# Nanobody variants against an HK97 gp10 family phage protein

Target, an HK97 gp10 family phage protein: MIGINFDTLLRTEVFISRISSALGDFRRLFTDYLAPFAYAEIDDIFETEGRGSWAAVDPIYAARKAVSHPGKGILEREGTYRNAATHPNHPGSLVEVSQTELVLGVRGTYFESTFGANYPGLHEAGNDDQNLSARPVYELIAAGERFEQRMGQLGEKWSREEIRKITPSR

Starting nanobody, numbered sequentially along the chain: EVQLVESGGGLVQPGGSLTLSCAASGFTFSTNMMAWYRQAPGKKRELVAYISKGGDTFYMKSVKGRFTISRDNAKNSVYLQMNSLRAEDTAVYYCAAFDLFDVDIYWGQGTLVTVSS

This is the structural model for those sequences.
Amino acid sequence: MIGINFDTLLRTEVFISRISSALGDFRRLFTDYLAPFAYAEIDDIFETEGRGSWAAVDPIYAARKAVSHPGKGILEREGTYRNAATHPNHPGSLVEVSQTELVLGVRGTYFESTFGANYPGLHEAGNDDQNLSARPVYELIAAGERFEQRMGQLGEKWSREEIRKITPSR
Amino acid sequence: EVQLVESGGGLVQPGGSLTLSCAASGFTFSTNMMAWYRQAPGKKRELVAYISKGGDTFYMKSVKGRFTISRDNAKNSVYLQMNSLRAEDTAVYYCAAFDLFDVDIYWGQGTLVTVSS
């Protein structure tokens, strides 16, 4: 099984069912092609505020957090989350690559140590006790067939090019 | 028609510097992530660096600290400043644009960088 796993403690998997398995080792596909493409998709979701679907953060909640946690308010949390989710070298980034699996996400433990809470988890699922609406990132990517089809197309193109390199020219 | 045209390659001594340029046309440049890839003789093409539409950058470990990617949306151009060049940086460098809507990567023709004494 060849796929991308999104991990913000929710462990969402997306399988790429249309990639040929003939090559057996897809680490180059993952690191050089699929991860950068997924990061661009994640960045677009932040830029468009969930493609227009995110509720605004309650301004009273945001103001209270800025006062009670100077330097660790919603703006800092959001910016740190976006950076960790789109930069594999960020200390809050989670990137694991095997021969058949790419894991992309953020390290909830980084956010717990930095901000005292798993902000990405709160962002994704919301929290009724804090009057915080869900603003999903990975659910938007993983939902529906569009992402699997898009990654599958890219993986098929890459795989055909790689197979062509190891077979005699026609 | 999408076109990416690289320039600035050439022969350079170890420790030297080069600036690669990529002029883009035929698509909305400002909304696309841009990247540089390279292919050394006998090796697979590999990612070097990318830059988001908002200007955030990422570098592979082998070039971090020596290379700088940048973009100018007004000129539809992306650049790669390469400093402290080494023999292992010898490769054909390709400009790439990521089309999230059509799920495609557009490629330039490449520009050759040779690092040799």

All structures and binding effects described here are computed rather than measured.

## The CDR3 and CDR2 loops

Problem: What do proline in place of Leu100 and leucine in place of Val103 do in the binder's CDR3?

Solution: Computed binding goes down, so the starting design remains the parent sequence. Neither version has a reliable placement on the target, leaving no contacts to explain the difference.

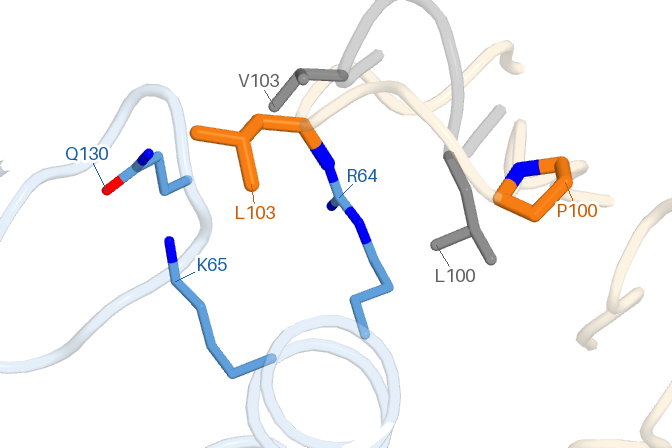
Proline in place of Leu100 and leucine in place of Val103, with the old binder overlaid on the new pose, old side chains gray, new ones orange, and target Arg64, Lys65 and Gln130 blue. Each close-up shows one of several predicted models, with close polar atoms joined by dashes; only those that persist from model to model count as bonds in the text.

Problem: What about proline in place of both Leu100 and Val103?

Solution: This pair is predicted to be deleterious and is dropped. Proline restricts a loop's shape and removes a backbone hydrogen-bond donor, but with the binding mode unresolved, that explanation is a guess.

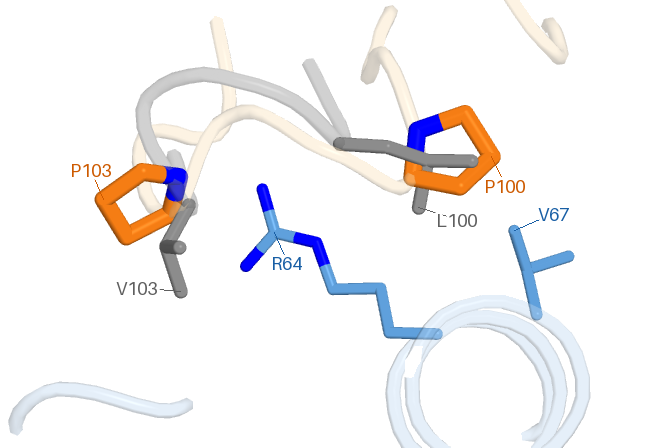
Prolines in place of Leu100 and Val103 near target Arg64 and Val67, with the old binder overlaid on the new pose.

Problem: How does the binder fare with leucine in place of both Phe58 in CDR2 and Val103 in CDR3?

Solution: The calculation disfavors this step, and the parent sequence stands. The complex remains uncertain, and neither mutation can be blamed alone.

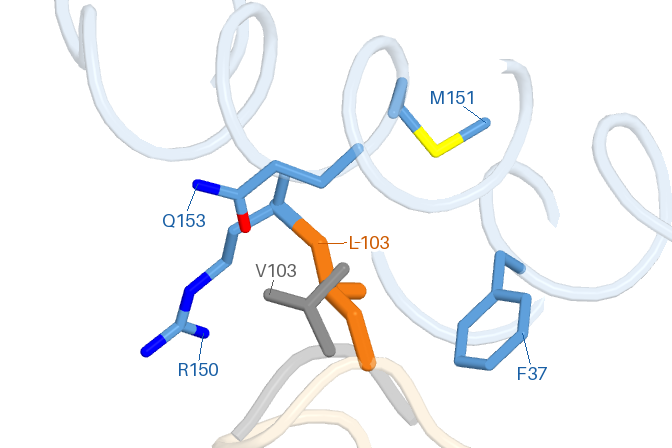
Leucine in place of Val103, with target Phe37, Arg150, Met151 and Gln153.

Problem: What follows from threonine in place of Lys53 in CDR2, together with valine in place of Leu100?

Solution: Predicted affinity decreases, so neither is kept. Both side chains become shorter and a positive charge disappears, but no dependable structure shows which matters.

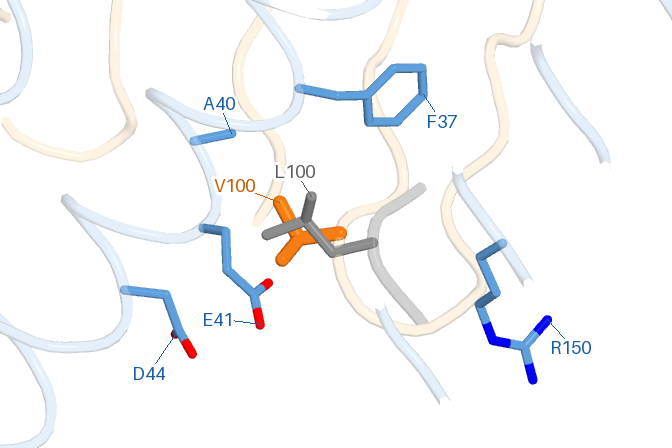
Valine in place of Leu100, with target Phe37, Ala40, Glu41, Asp44 and Arg150.

Problem: What does tyrosine in place of Lys53 do by itself?

Solution: It is predicted to be harmful and is discarded. An aromatic ring replaces a flexible, charged chain, but the binder's position is too uncertain to suggest a cause.

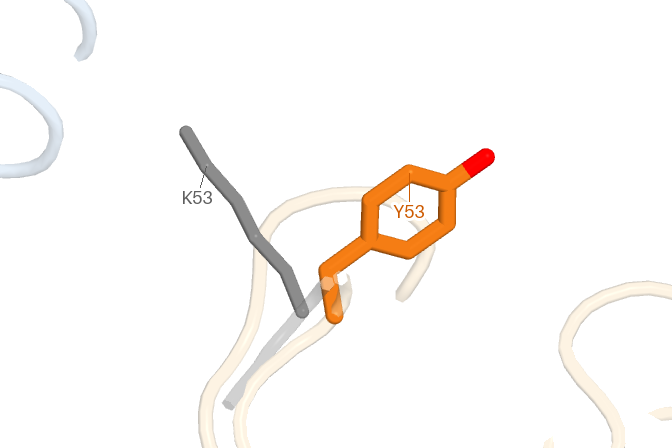
Tyrosine in place of Lys53, with the old binder overlaid on the new pose and no target residue near enough to draw.

Problem: What happens with leucine in place of Ser52 in CDR2?

Solution: Computed binding goes up, and Leu52 enters the parent sequence. The previously unplaced binder now adopts a credible pose, with Leu52 against Ala40 and Asp43 on a target helix. A larger, nonpolar side chain probably covers the surface around the small alanine better than serine can.

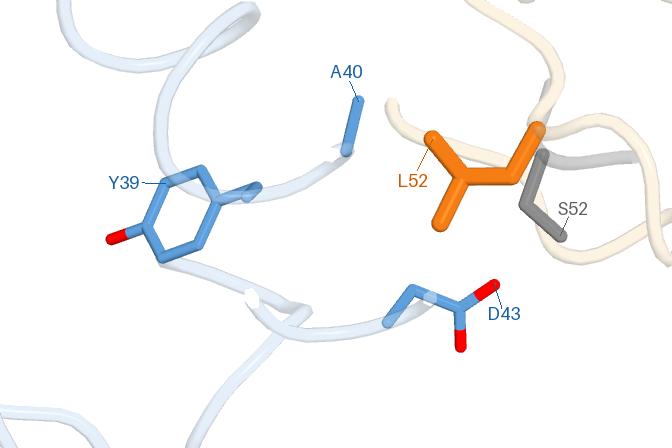
Leucine in place of Ser52, with target Tyr39, Ala40 and Asp43.

## The end of CDR2 and the target loop

Problem: With Leu52 present, what is the effect of leucine in place of Phe58?

Solution: Predicted affinity decreases, and Phe58 stays. Both side chains rest on Pro88 in a target loop, so the contacts alone do not explain the loss. A flat aromatic ring may fit against proline better than a branched chain does.

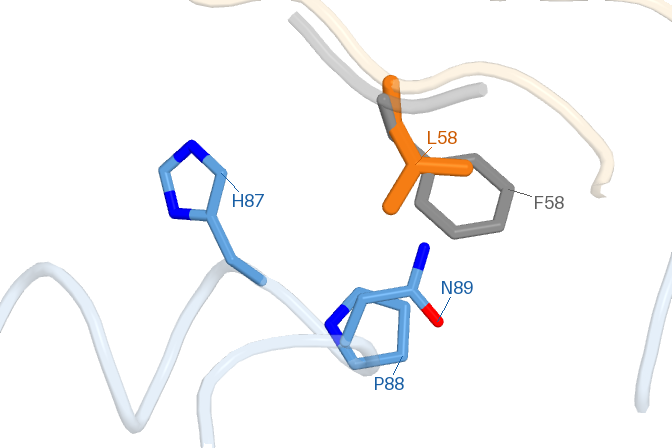
Leucine in place of Phe58, with target His87, Pro88 and Asn89.

Problem: One position along, how does phenylalanine in place of Tyr59 compare?

Solution: The mutation is predicted to be neutral and is not adopted. Either ring only grazes target Asn89, suggesting that the tyrosine hydroxyl contributes little.

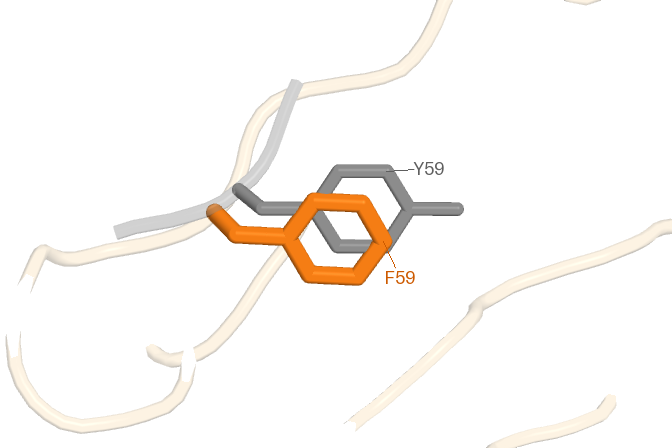
Phenylalanine in place of Tyr59, with no target residue near enough to draw.

## The helix face around target Pro36 and Ala40

Problem: What does glutamate in place of Leu52 do in CDR2?

Solution: Computed binding goes down sharply, so Leu52 is retained. Leucine lies against target Ala40 and Asp43, whereas the glutamate variant cannot be placed reliably. A likely reason is that it trades nonpolar packing for a negative charge beside the aspartate.

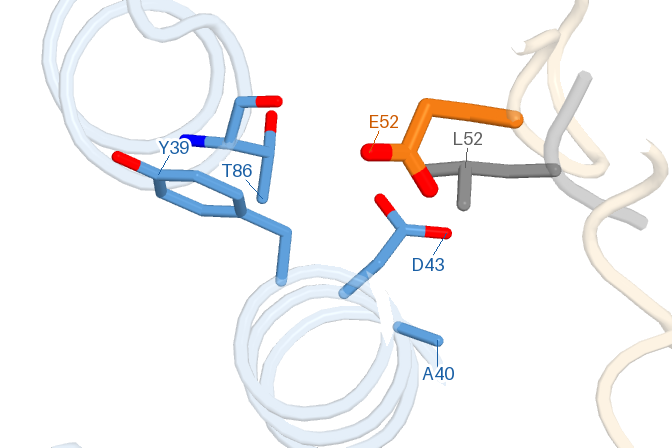
Glutamate in place of Leu52, with target Tyr39, Ala40, Asp43 and Thr86.

Problem: In CDR1, what comes of lysine in place of Met33?

Solution: It is predicted to be very harmful and is rejected. Methionine covers target Pro36 and Ala40, while lysine leaves the binding mode uncertain. Although similar in length, lysine would probably bury a charge against these nonpolar residues.

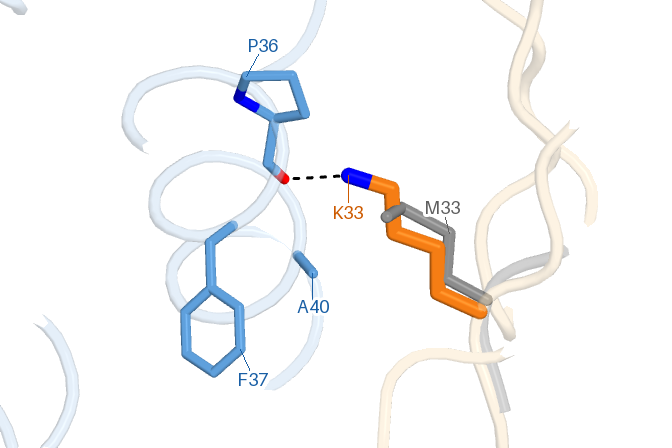
Lysine in place of Met33, with target Pro36, Phe37 and Ala40.

Problem: What if leucine in place of Phe58 is combined with phenylalanine in place of Leu100?

Solution: The pair is strongly disfavored by the calculation and is set aside. In the parent sequence, Phe58 meets target Pro88, while Leu100 nestles against target Phe37 and Ala40 and hydrogen-bonds through the backbone to target Arg150. The variant has no trustworthy pose. The new ring may crowd the helix, adding to the cost already seen at position 58.

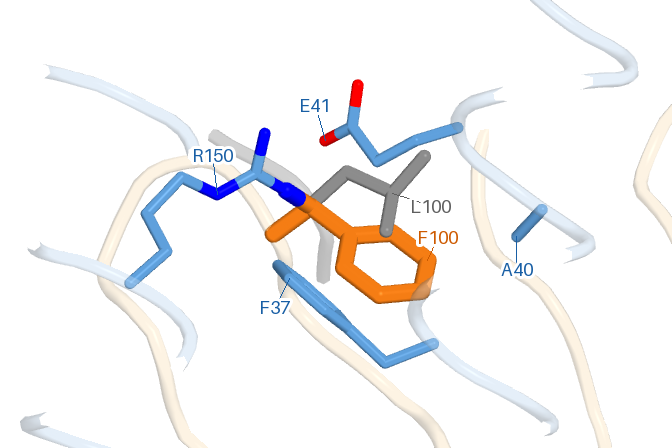
Phenylalanine in place of Leu100, with target Phe37, Ala40, Glu41 and Arg150.

Problem: How do tyrosine in place of Met33 in CDR1 and lysine in place of Tyr50 in CDR2 fare together?

Solution: Predicted affinity decreases steeply, leaving the parent sequence unchanged. Both original residues touch target Pro36, and without them no clear binding mode emerges. Extra bulk at 33, a charge at 50, or both could be responsible.

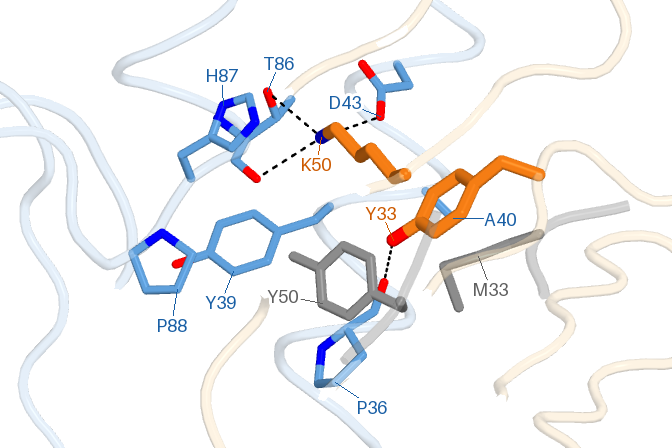
Tyrosine in place of Met33 and lysine in place of Tyr50, with target residues including Pro36, Tyr39, Ala40 and Asp43.

## Where CDR2 and CDR3 meet the target

Problem: What is the result of asparagine in place of Asp56 in CDR2?

Solution: This step is predicted to be beneficial, and Asn56 is carried forward. Aspartate touches target His87 but sits near the like charge of target Asp43. Asparagine keeps the histidine contact and hydrogen-bonds to target Asn83 and Thr86. Nearby, binder Gly54 and Thr57 gain backbone hydrogen bonds to target Asp43 and His87, respectively, and binder Leu52 reaches target Thr86. Relieving the repulsion plausibly lets the whole loop settle closer.

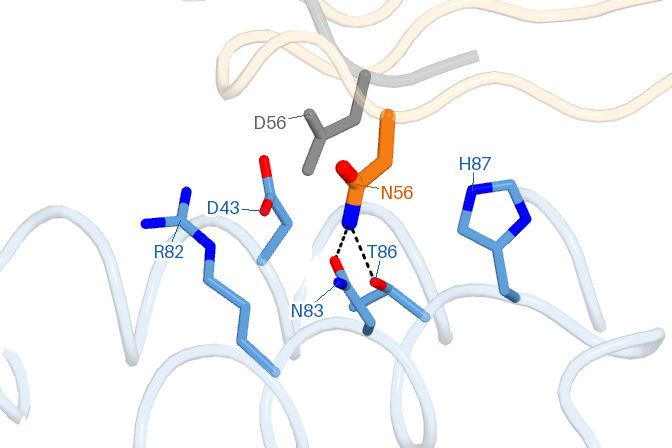
Asparagine in place of Asp56, with target Asp43, Arg82, Asn83, Thr86 and His87.

Problem: What does glutamine in place of Val103 do in CDR3?

Solution: Computed binding stays about level, and Val103 remains. Valine contacts target Arg150, Gln153 and Leu154, with a backbone hydrogen bond to Lys157; glutamine keeps only the Arg150 contact. Elsewhere, binder Leu100 gains contact with target Asp44, while binder Leu47 loses its backbone hydrogen bond to target Asp32. The contacts do not readily explain why these losses cost so little.

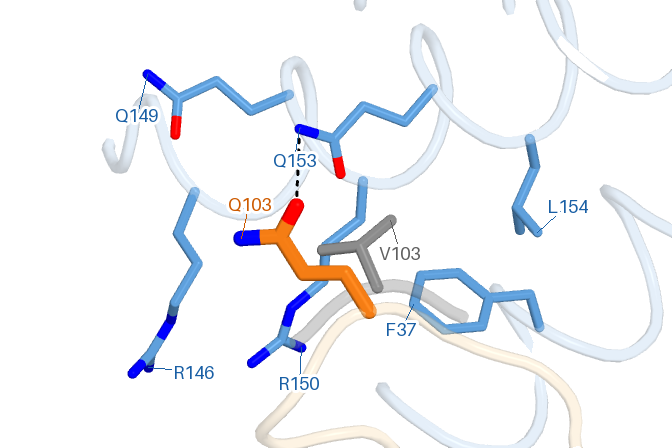
Glutamine in place of Val103, with target residues including Arg150, Gln153 and Leu154.

Problem: What about arginine in place of Lys53 in CDR2, plus glutamate in place of Phe101 in CDR3?

Solution: Predicted affinity increases, and both mutations join the parent sequence. Like lysine, arginine lies along target Asp44 and Glu47 and forms a salt bridge with Asp44. Phe101 brushes target Arg146, whereas Glu101 brushes target Arg150, and binder Val103 loses contact with target Leu154. Arginine may engage the acidic patch more broadly, or glutamate may suit its basic surroundings, but this step cannot separate the two.

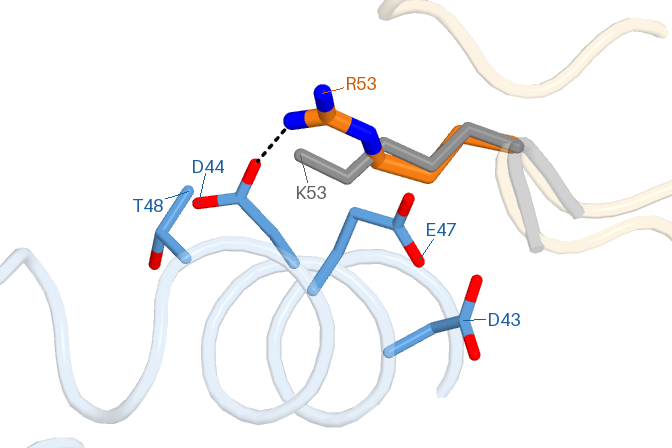
Arginine in place of Lys53, with target Asp43, Asp44, Glu47 and Thr48.

Problem: How does the binder respond to isoleucine in place of Tyr50 in CDR2?

Solution: The mutation is predicted to be highly deleterious, so Tyr50 stays. Both residues contact target Pro36, and binder Leu52 even gains contact with target Tyr39, so the contacts do not account for the drop. Tyrosine's broad ring may cover the proline in a way isoleucine cannot.

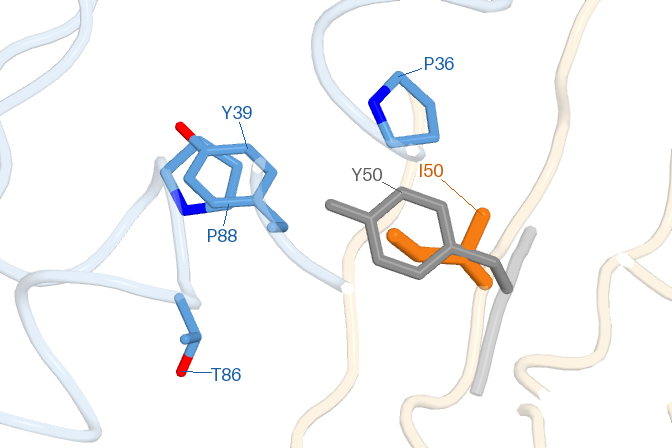
Isoleucine in place of Tyr50, with target Pro36, Tyr39, Thr86 and Pro88.

## The whole interface

The best design carries leucine in place of Ser52, arginine in place of Lys53, asparagine in place of Asp56 and glutamate in place of Phe101. Its computed binding is far better than the starting design's, and its interface is predicted with moderate confidence.

Its sequence is: EVQLVESGGGLVQPGGSLTLSCAASGFTFSTNMMAWYRQAPGKKRELVAYILRGGNTFYMKSVKGRFTISRDNAKNSVYLQMNSLRAEDTAVYYCAAFDLEDVDIYWGQGTLVTVSS

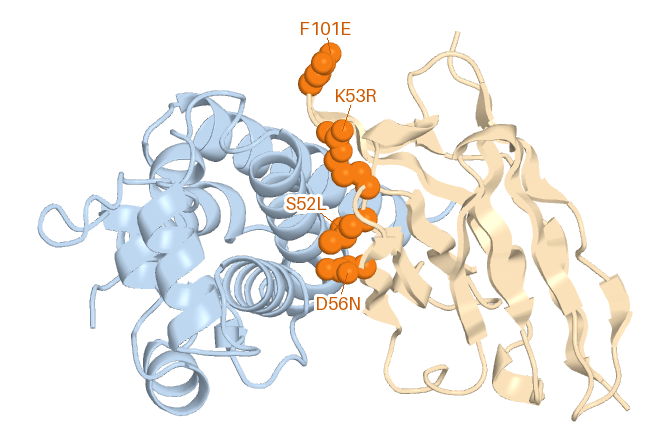
The final complex, with the target pale blue, the binder pale orange and side chains that differ from the start as orange spheres.

The predictions favor a binder that covers the target's helical patch of Pro36, Phe37 and Ala40 with nonpolar and aromatic side chains, here Met33, Tyr50, Leu52, Phe98 and Leu100. Against the target's Pro36 and Pro88, rings at binder positions 50 and 58 are preferred to the branched chains tried.

Around this core, the predictions favor complementary polar groups: a positive side chain at binder position 53 facing target Asp44 and Glu47, and a neutral amide at 56 bonding to target Asn83, Thr86 and His87. The model also places binder Tyr37, Ile105 and Trp107 on target Tyr33, with salt bridges from binder Lys44 and Asp104 to target Glu162 and Lys157, respectively, though no step tests these positions. Binder positions 59 and 103 appear to tolerate some change.

The calculations argue against a negative charge at binder position 52 or 56, near target Asp43, against lysine at 33, and against removing the rings at 50 and 58. Keeping Leu100 also looks prudent, although its disfavored replacements all come paired with another mutation.